# A minibinder on the helical face of WcaF

The surface we're looking at belongs to WcaF, a colanic acid biosynthesis acetyltransferase from Bacteroidota. It is a patch of leucines and other nonpolar side chains on helices, bordered by arginines, lysines and a loop. Our 65-residue, four-helix binder lies across it.

Here is the target: MTSTKVNLSAYKPRKGLAGKGFYVLAPWYITHIVVFMNPFCTSYRLKRLLLKLFGAKLGKKVVIKPRVHIKYPWKLRIGDHCWIGEEVWIDNLDEVEIGSNVCLSQGAMLLCGNHDYSKPGFDLMTAGIRIEEGAWVGARATIVPGCHIGEHAVVQAGSVAGGSLKARTIYRGNPAVGIKDRSLGEA

And here is the starting binder: MSKEERRAAFRALVDFMARMFGFTPETEEIMKRLVDSDVEDEDDESDDKFYEENPDFLERVWGRQ

Computed backbone of the complex, before any changes:
């Protein structure tokens, strides 16, 4: 009986995934390489402008460090006063919405795509990510498809978070679990 | 770099992109309006106002031309 084997050759690419044609994808691909992946380009204003030109919705004072990957700017919203650290990877095959005052620390990954491990054809699945105001995603943390991070929640460095994370709660591990309430001191 | 110099540089970038990617004069003008708005963005306002006033921006700039 050989009824259930993985067969990657049966994979059928999802048509229309980007939601835009070559006319947008090619210019974005070139811009992404030349500006965003260029370690010598440190202008946050230039990166903010270019993302907006490609359809991202950005608030004011968004800092984007070098080597930040963004798959589809037109599927990205970022609120005011956000810090996007070096080598952050926003693989936004689906919508990513980030509130104001969010920090994505160095190397954090927002992954909107996954494959159905229950299907021999390795079918692509996508789901959005929502990160509420004031949240902090720690260095090299991985946020999986469909994750909703509540306001002022923390995902500690190196954690893998999915599902719904409660507001003002510190999460740790893989899978990330709430370990304590976040207490914010007075300014 | 002064605000005036940044506006000029970003508008020149849009000119370059227009030649590189074949933007229409209408598309180029719309993009330059976004440049001007972005350079003036010392205010509390987000890009939402721009997109509310230009609801077809993505289609006019990145749709079929």
């Amino acid at each position: 009986m050989t009824s259930t084997k993985v067969n990657l050759s049966a994979y059928k690419p999802r048509k229309g995934l980007a939601g835009k044609g070559f006319y947008v994808l090619a210019p974005w691909y070139i811009t992404h390489i030349v500006v965003f992946m260029n370690p010598f380009c440190t202008s946050y204003r230039l990166k903010r402008l270019l993302l907006k030109l490609f359809g991202a919705k950005l608030g004011k004072k968004v800092v984007i460090k070098p080597r930040v990957h963004i798959k589809y700017p037109w599927k990205l919203r970022i609120g005011d006063h956000c810090w996007i650290g070096e080598e952050v990877w926003i693989d936004n095959l689906d919508e990513v919405e980030i509130g104001s005052n969010v920090c994505l620390s160095q190397g954090a990954m927002l992954l909107c795509g996954n494959h159905d491990y229950s299907k021999p054809g390795f079918d692509l699945m996508t789901a959005g990510i929502r990160i509420e105001e004031g949240a902090w995603v720690g260095a090299r943390a991985t946020i999986v498809p469909g994750c909703h991070i509540g306001e002022h929640a923390v995902v500690q460095a190196g954690s893998v978070a999915g599902g719904s994370l409660k507001a003002r709660t510190i999460y740790r591990g893989n899978p990330a679990v709430g370990i304590k309430d976040r207490s914010l001191g007075e300014a | 770099m002064s605000k005036e110099e940044r506006r000029a540089a970003f508008r020149a970038l849009v000119d370059f992109m227009a030649r590189m990617f074949g933007f229409t004069p209408e598309t180029e003008e719309i993009m330059k309006r976004l440049v001007d708005s972005d350079v003036e963005d010392e205010d509390d306002e987000s890009d939402d106002k721009f997109y509310e006033e230009n609801p077809d921006f993505l289609e006019r700039v990145w749709g079929r031309q």

Every structure here is computed, and every verdict on binding is a prediction drawn from a modelled interface, not a measurement. A script picks the swaps, which are all in the binder, and we compare each mutant with the incumbent, the best design so far.

## The nonpolar patch

We begin with F21I+G22Q+F57L+Q65E, which appears in the model to compromise binding. In the starting binder, F21 rests against target P27 and I30, and F57 against target L53, while G22 and Q65 only graze target Y23. Trading both rings for smaller side chains may leave the patch poorly covered, but the mutant can't be placed reliably enough to check.

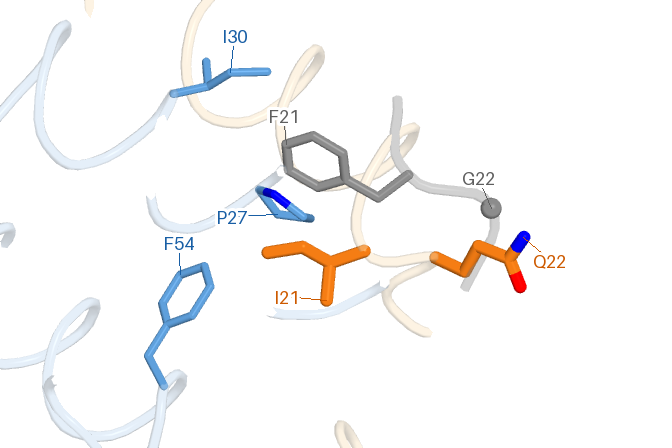
F21I and G22Q near target P27, I30 and F54, with old side chains in gray, new ones in orange and target residues in blue. Throughout, dashed lines are the polar contacts of just the one model drawn; the text counts only contacts that most of the models share.

When introduced into this binder, F10Y+F57Y improves predicted binding. Each ring gains a hydroxyl. Y10 stays against target L46 and L49, though it leaves R45. Y57 still lies on target L53 and now hydrogen-bonds to its backbone, and binder W62 picks up target Y23. The new bond is a plausible explanation, but this pair can't separate the swaps. Both go forward in the new incumbent.

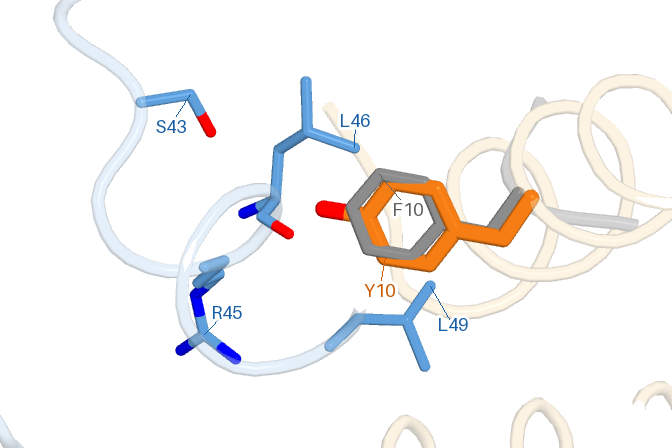
F10Y beside target S43, R45, L46 and L49.

## The charged border

As far as predicted binding goes, E42D+D47A is neutral. Position 42 has no lasting contact either way. Alanine at 47 gives up salt bridges to target R48 and K52, and binder W62 loses target Y23, while binder Y51 gains hydrogen bonds to the backbone of target K52 and A56. Perhaps these offset each other. The incumbent stays.

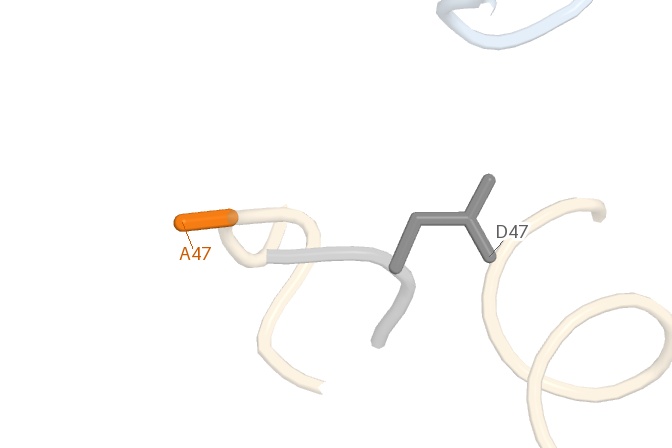
D47A, with the old binder laid onto the new pose and no target residue close enough to draw.

Following M20F+E42D, the modelled complex is about equally stable. M20 makes no consistent contact, and the phenylalanine only brushes target I30. This time D42 forms a salt bridge with target R45, so an added charge pair needn't bring a net gain. We keep neither swap.

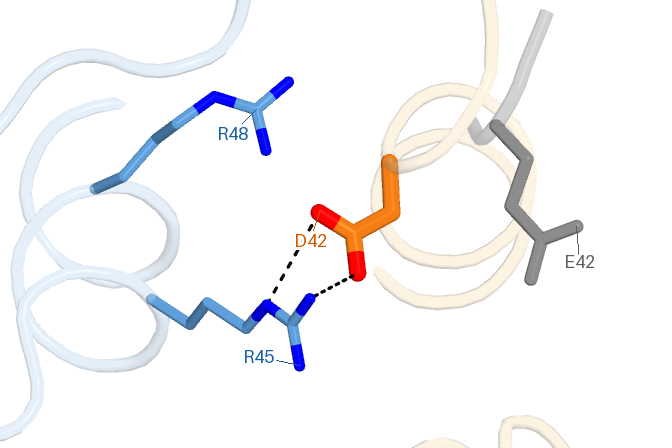
E42D beside target R45 and R48.

D41K+D47Q+Y57H+L58E is expected to lower affinity sharply. In the incumbent, D41 pairs with target R48, D47 with R48 and K52, Y57 holds target L53, and binder L58 sits against target G55. The mutant has no dependable placement. A lysine facing an arginine and a charge replacing a leucine are both suspects, but we can't divide the blame.

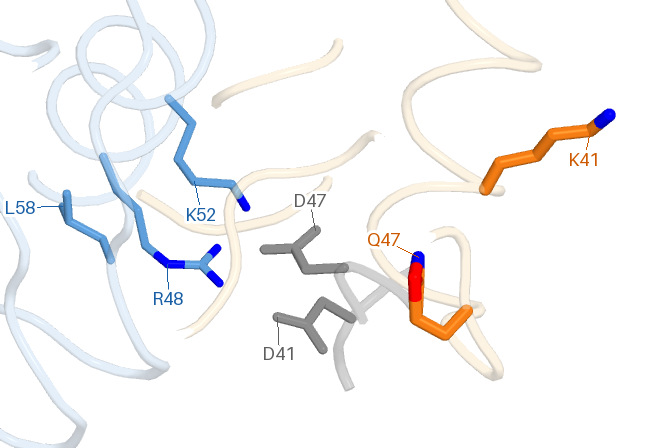
D47Q and D41K, with the mutant laid onto the earlier pose near target R48, K52 and L58.

E42D+D48M is likely a setback in the model. Neither position holds a steady contact before or after, although binder W62 loses target Y23. That loss also occurs in a neutral mutant, so the contacts don't really explain this one.

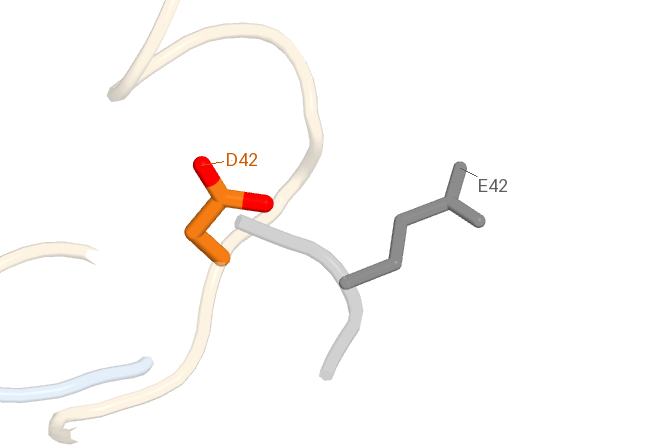
E42D, with the old binder laid onto the new pose and no target residue close enough to draw.

R6Y+M31F+D38W+R64N appears to compromise predicted binding severely. Binder R6 lies against the like-charged target R45, M31 against target L53, and R64 just reaches target Y23. D38 bridges to target R48 and K52 while touching L49. Tryptophan can't supply that charge, and the new rings may crowd the interface, though we have no trustworthy structure to inspect.

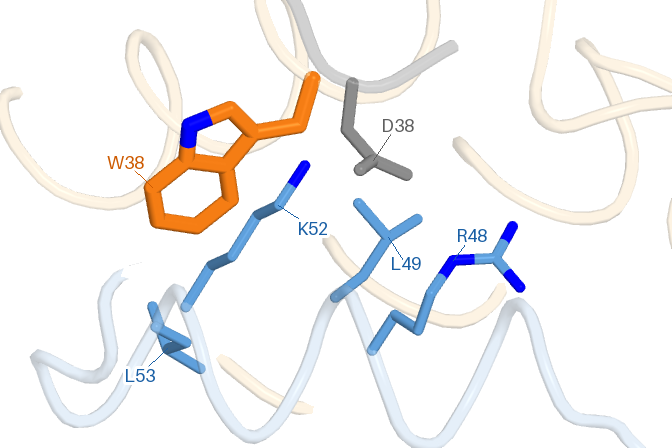
D38W among target R48, L49, K52 and L53.

## The target's loop and its neighbours

Introducing E42D+D44N+D47A+L58M improves predicted binding. D42 pairs with target R45. N44 gives up the aspartate's salt bridge to target K60, but hydrogen-bonds to target K52 and the backbone of target L58 and G59, while nestling against G59 and K60. Binder L58 touched only target G55; the flexible methionine also reaches K20, F54 and W74. Binder Y51 gains a bond to the target K52 backbone, while A47 loses its salt bridges and binder D38 lets go of target R48.

Since E42D+D47A was neutral, I'd infer that the gain involves N44, M58 or both. All four swaps enter the incumbent.

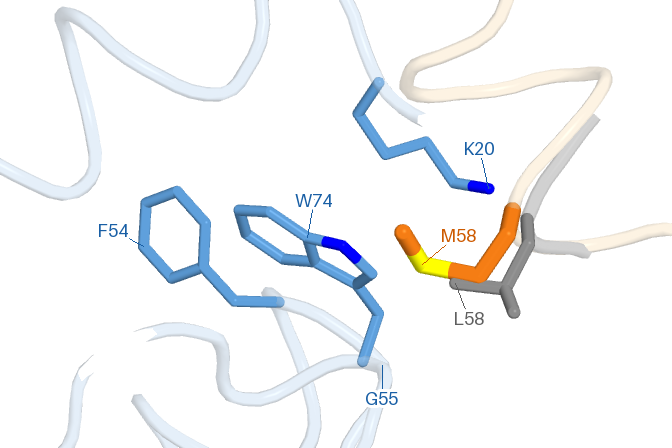
L58M among target K20, F54, G55 and W74.

For predicted binding, D43T+M58Y is strongly detrimental. T43 settles against target K60, which D43 only skimmed. Y58 hydrogen-bonds to the target G55 backbone but loses methionine's reach to K20, F54 and W74. The binder shifts: its D42 engages target R48, but D38 loses packing against target K52, N44 its bond to K52, and Y57 its packing on target L53. A rigid ring may fit poorly where methionine can bend.

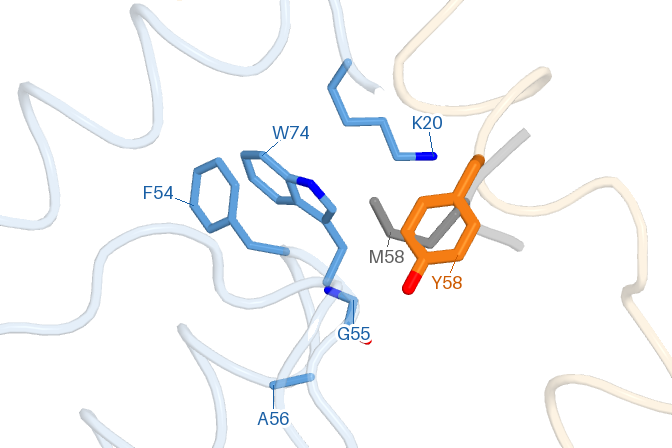
M58Y near target K20, F54, G55, A56 and W74.

Following F21L+D38R+N44L+Y51F, the complex is predicted to be much less stable. The swaps remove the ring against target P27 and I30, reverse the charge facing target K52, and strip away the polar groups with which N44 and Y51 can bond to the target's backbone. Any of these could matter, and the model finds no convincing way to seat the mutant.

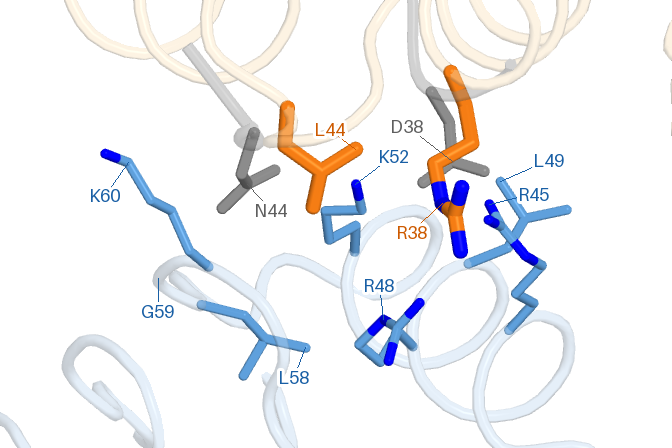
N44L and D38R, with the mutant laid onto the earlier pose near target R45, R48, L49, K52, L58, G59 and K60.

Y51M in the binder is expected to lower affinity. The tyrosine hydrogen-bonds to the backbone of target K52 and A56 and leans on K57. Methionine keeps none of this, and binder D38 also loses its packing against target K52. This single swap shows that tyrosine is favored here, though not whether ring or hydroxyl matters more.

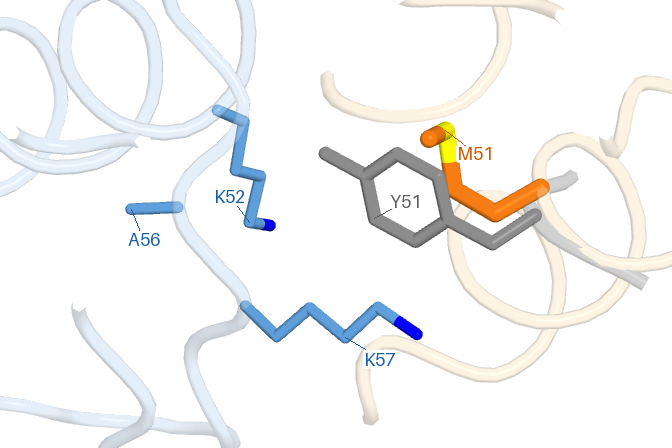
Y51M beside target K52, A56 and K57.

F21W+D38N+D43E+Y51L is likely a major setback, by prediction. W21 keeps target P27 and I30 and adds A26, while position 43 still only skims target K60. But N38 retains just target L49, losing the salt bridge to K52, and L51 loses the tyrosine's contacts, as methionine did. Those losses plausibly outweigh anything the larger ring offers.

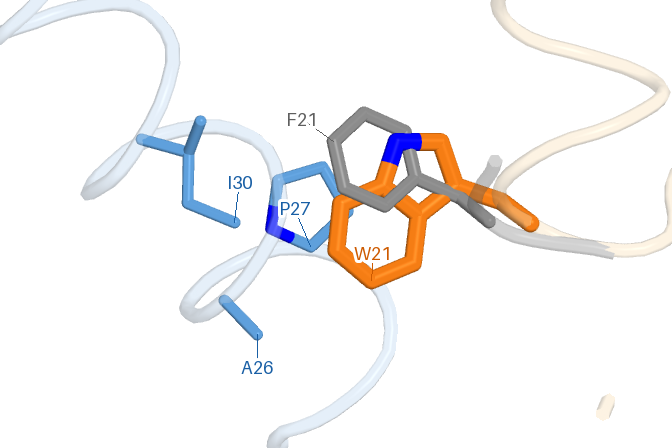
F21W against target A26, P27 and I30.

## Along the target's leucine-rich helix

L13W+Y57I appears in the model to compromise binding badly. Binder L13 only grazes target L46 and L50, yet that needn't mean there is room for tryptophan. Isoleucine at 57 also can't make the hydroxyl's bond to the target L53 backbone. With the mutant's position uncertain, both explanations stay open.

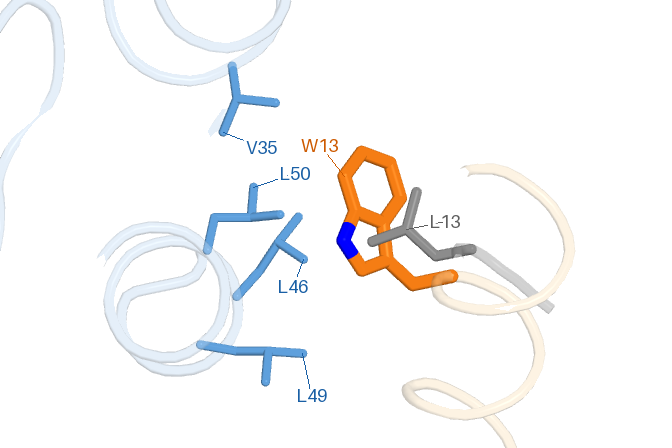
L13W near target V35, L46, L49 and L50.

When we introduce D38E+D42S, predicted binding is impaired. E38 keeps target L49 and the salt bridge to K52, and adds a bridge to R48, though it no longer packs against K52. S42 loses the bridge to target R45 and merely brushes R48. Either the longer acid or the missing charge could be responsible.

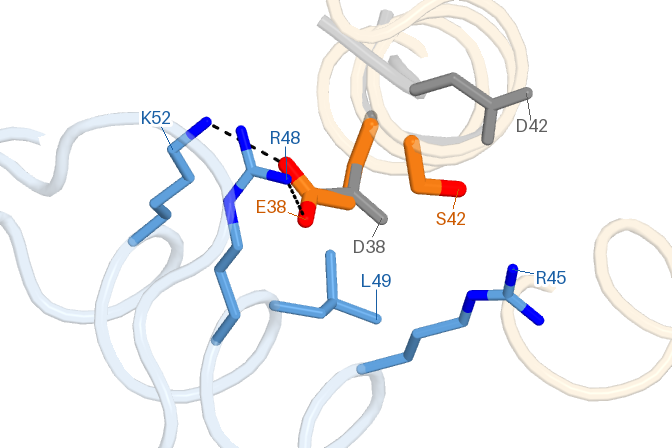
D38E and D42S beside target R45, R48, L49 and K52.

As far as binding goes, Y57F is predicted to be strongly detrimental. The ring still rests on target L53, but the backbone hydrogen bond is gone. Binder W62 also loses target Y23, while binder A47 gains a contact with target K52. Only a hydroxyl is removed, which suggests that its bond anchors this helix and contributed to the earlier gain from F10Y+F57Y.

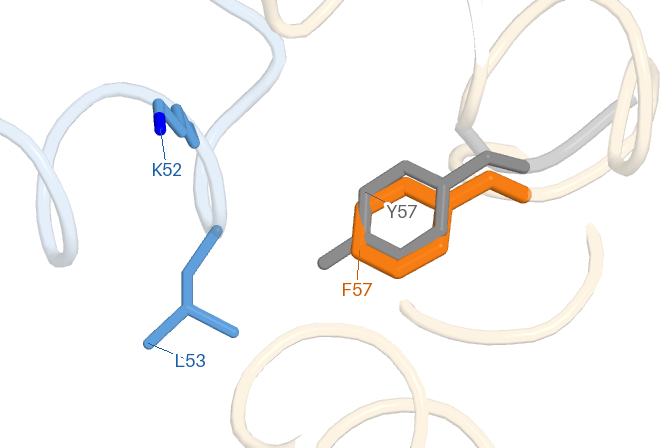
Y57F beside target K52 and L53.

Following S37A, the modelled complex is much more stable. Neither side chain makes a lasting target contact. Binder D38 even loses packing against target K52, and N44 its bond to the target G59 backbone, so the contacts don't account for the gain. Alanine favors helices more than serine does and may steady the binder's second helix, but that is an inference. This mutant becomes the incumbent.

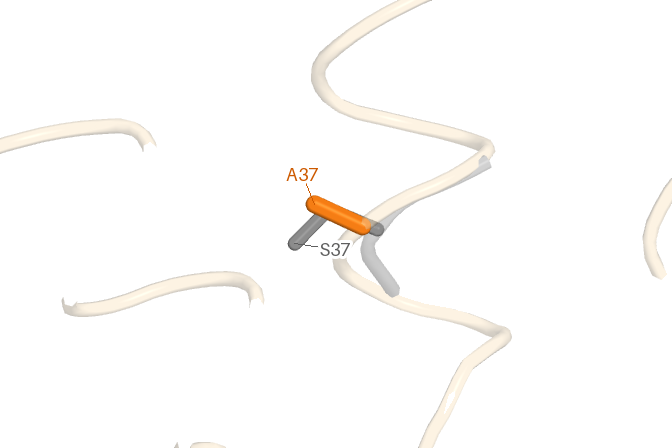
S37A, with no target residue close enough to draw.

Y10I+L13I+L34M+Q65P is expected to lower affinity greatly. In the incumbent, Y10 covers target L46 and L49, and L34 lies against target K52 and L53. L13 lightly touches target L46 and L50, as Q65 does target Y23. Isoleucines, branched close to the backbone, may suit the first helix poorly, but the modelled arrangement is too uncertain to say.

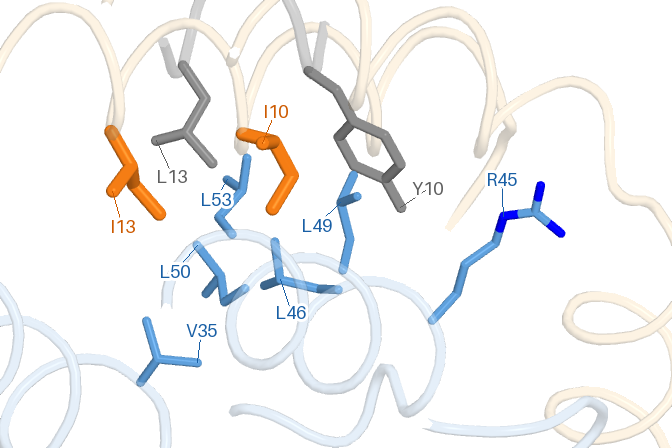
Y10I and L13I near target V35, R45, L46, L49, L50 and L53.

## The whole interface

Our best design, then, carries F10Y+S37A+E42D+D44N+D47A+F57Y+L58M. Its interface is modelled with confidence, and it is predicted to bind far better than the starting binder.

Here is its sequence: MSKEERRAAYRALVDFMARMFGFTPETEEIMKRLVDADVEDDDNESADKFYEENPDYMERVWGRQ

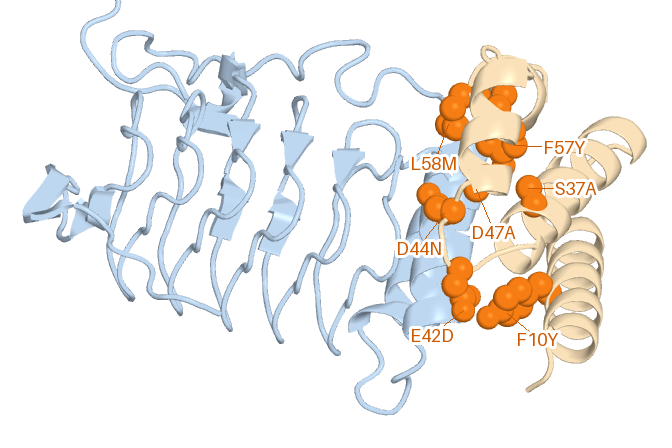
The final complex, with the target in pale blue, the binder in pale orange and the changed side chains as orange spheres.

So what does this target want? The predictions favor nonpolar cover for its helices. Binder Y10, M31, L34 and V35 cover target L46, L49 and L53, while M17, F21 and W62 cover target Y23, V24, P27, I30 and F54. Most of these are supported by their contacts, with no swap testing them alone.

They also favor side chains that both pack and bond to the target's backbone. The clearest cases are tyrosine at binder 57, for target L53, and at 51, for target K52. At the loop, the best design uses asparagine at 44 and a flexible methionine at 58, and it faces target K52 and R45 with aspartates at 38 and 42. Alanine is strongly favored at 37, despite making no steady contact.

Avoid losing either of those two tyrosines. Be wary of reversing charges opposite the basic border, or putting bulky rings at 13, 38 or 58, although that evidence comes from combined swaps. And don't choose by salt bridges alone: the best predicted design gives up those of binder D44 and D47.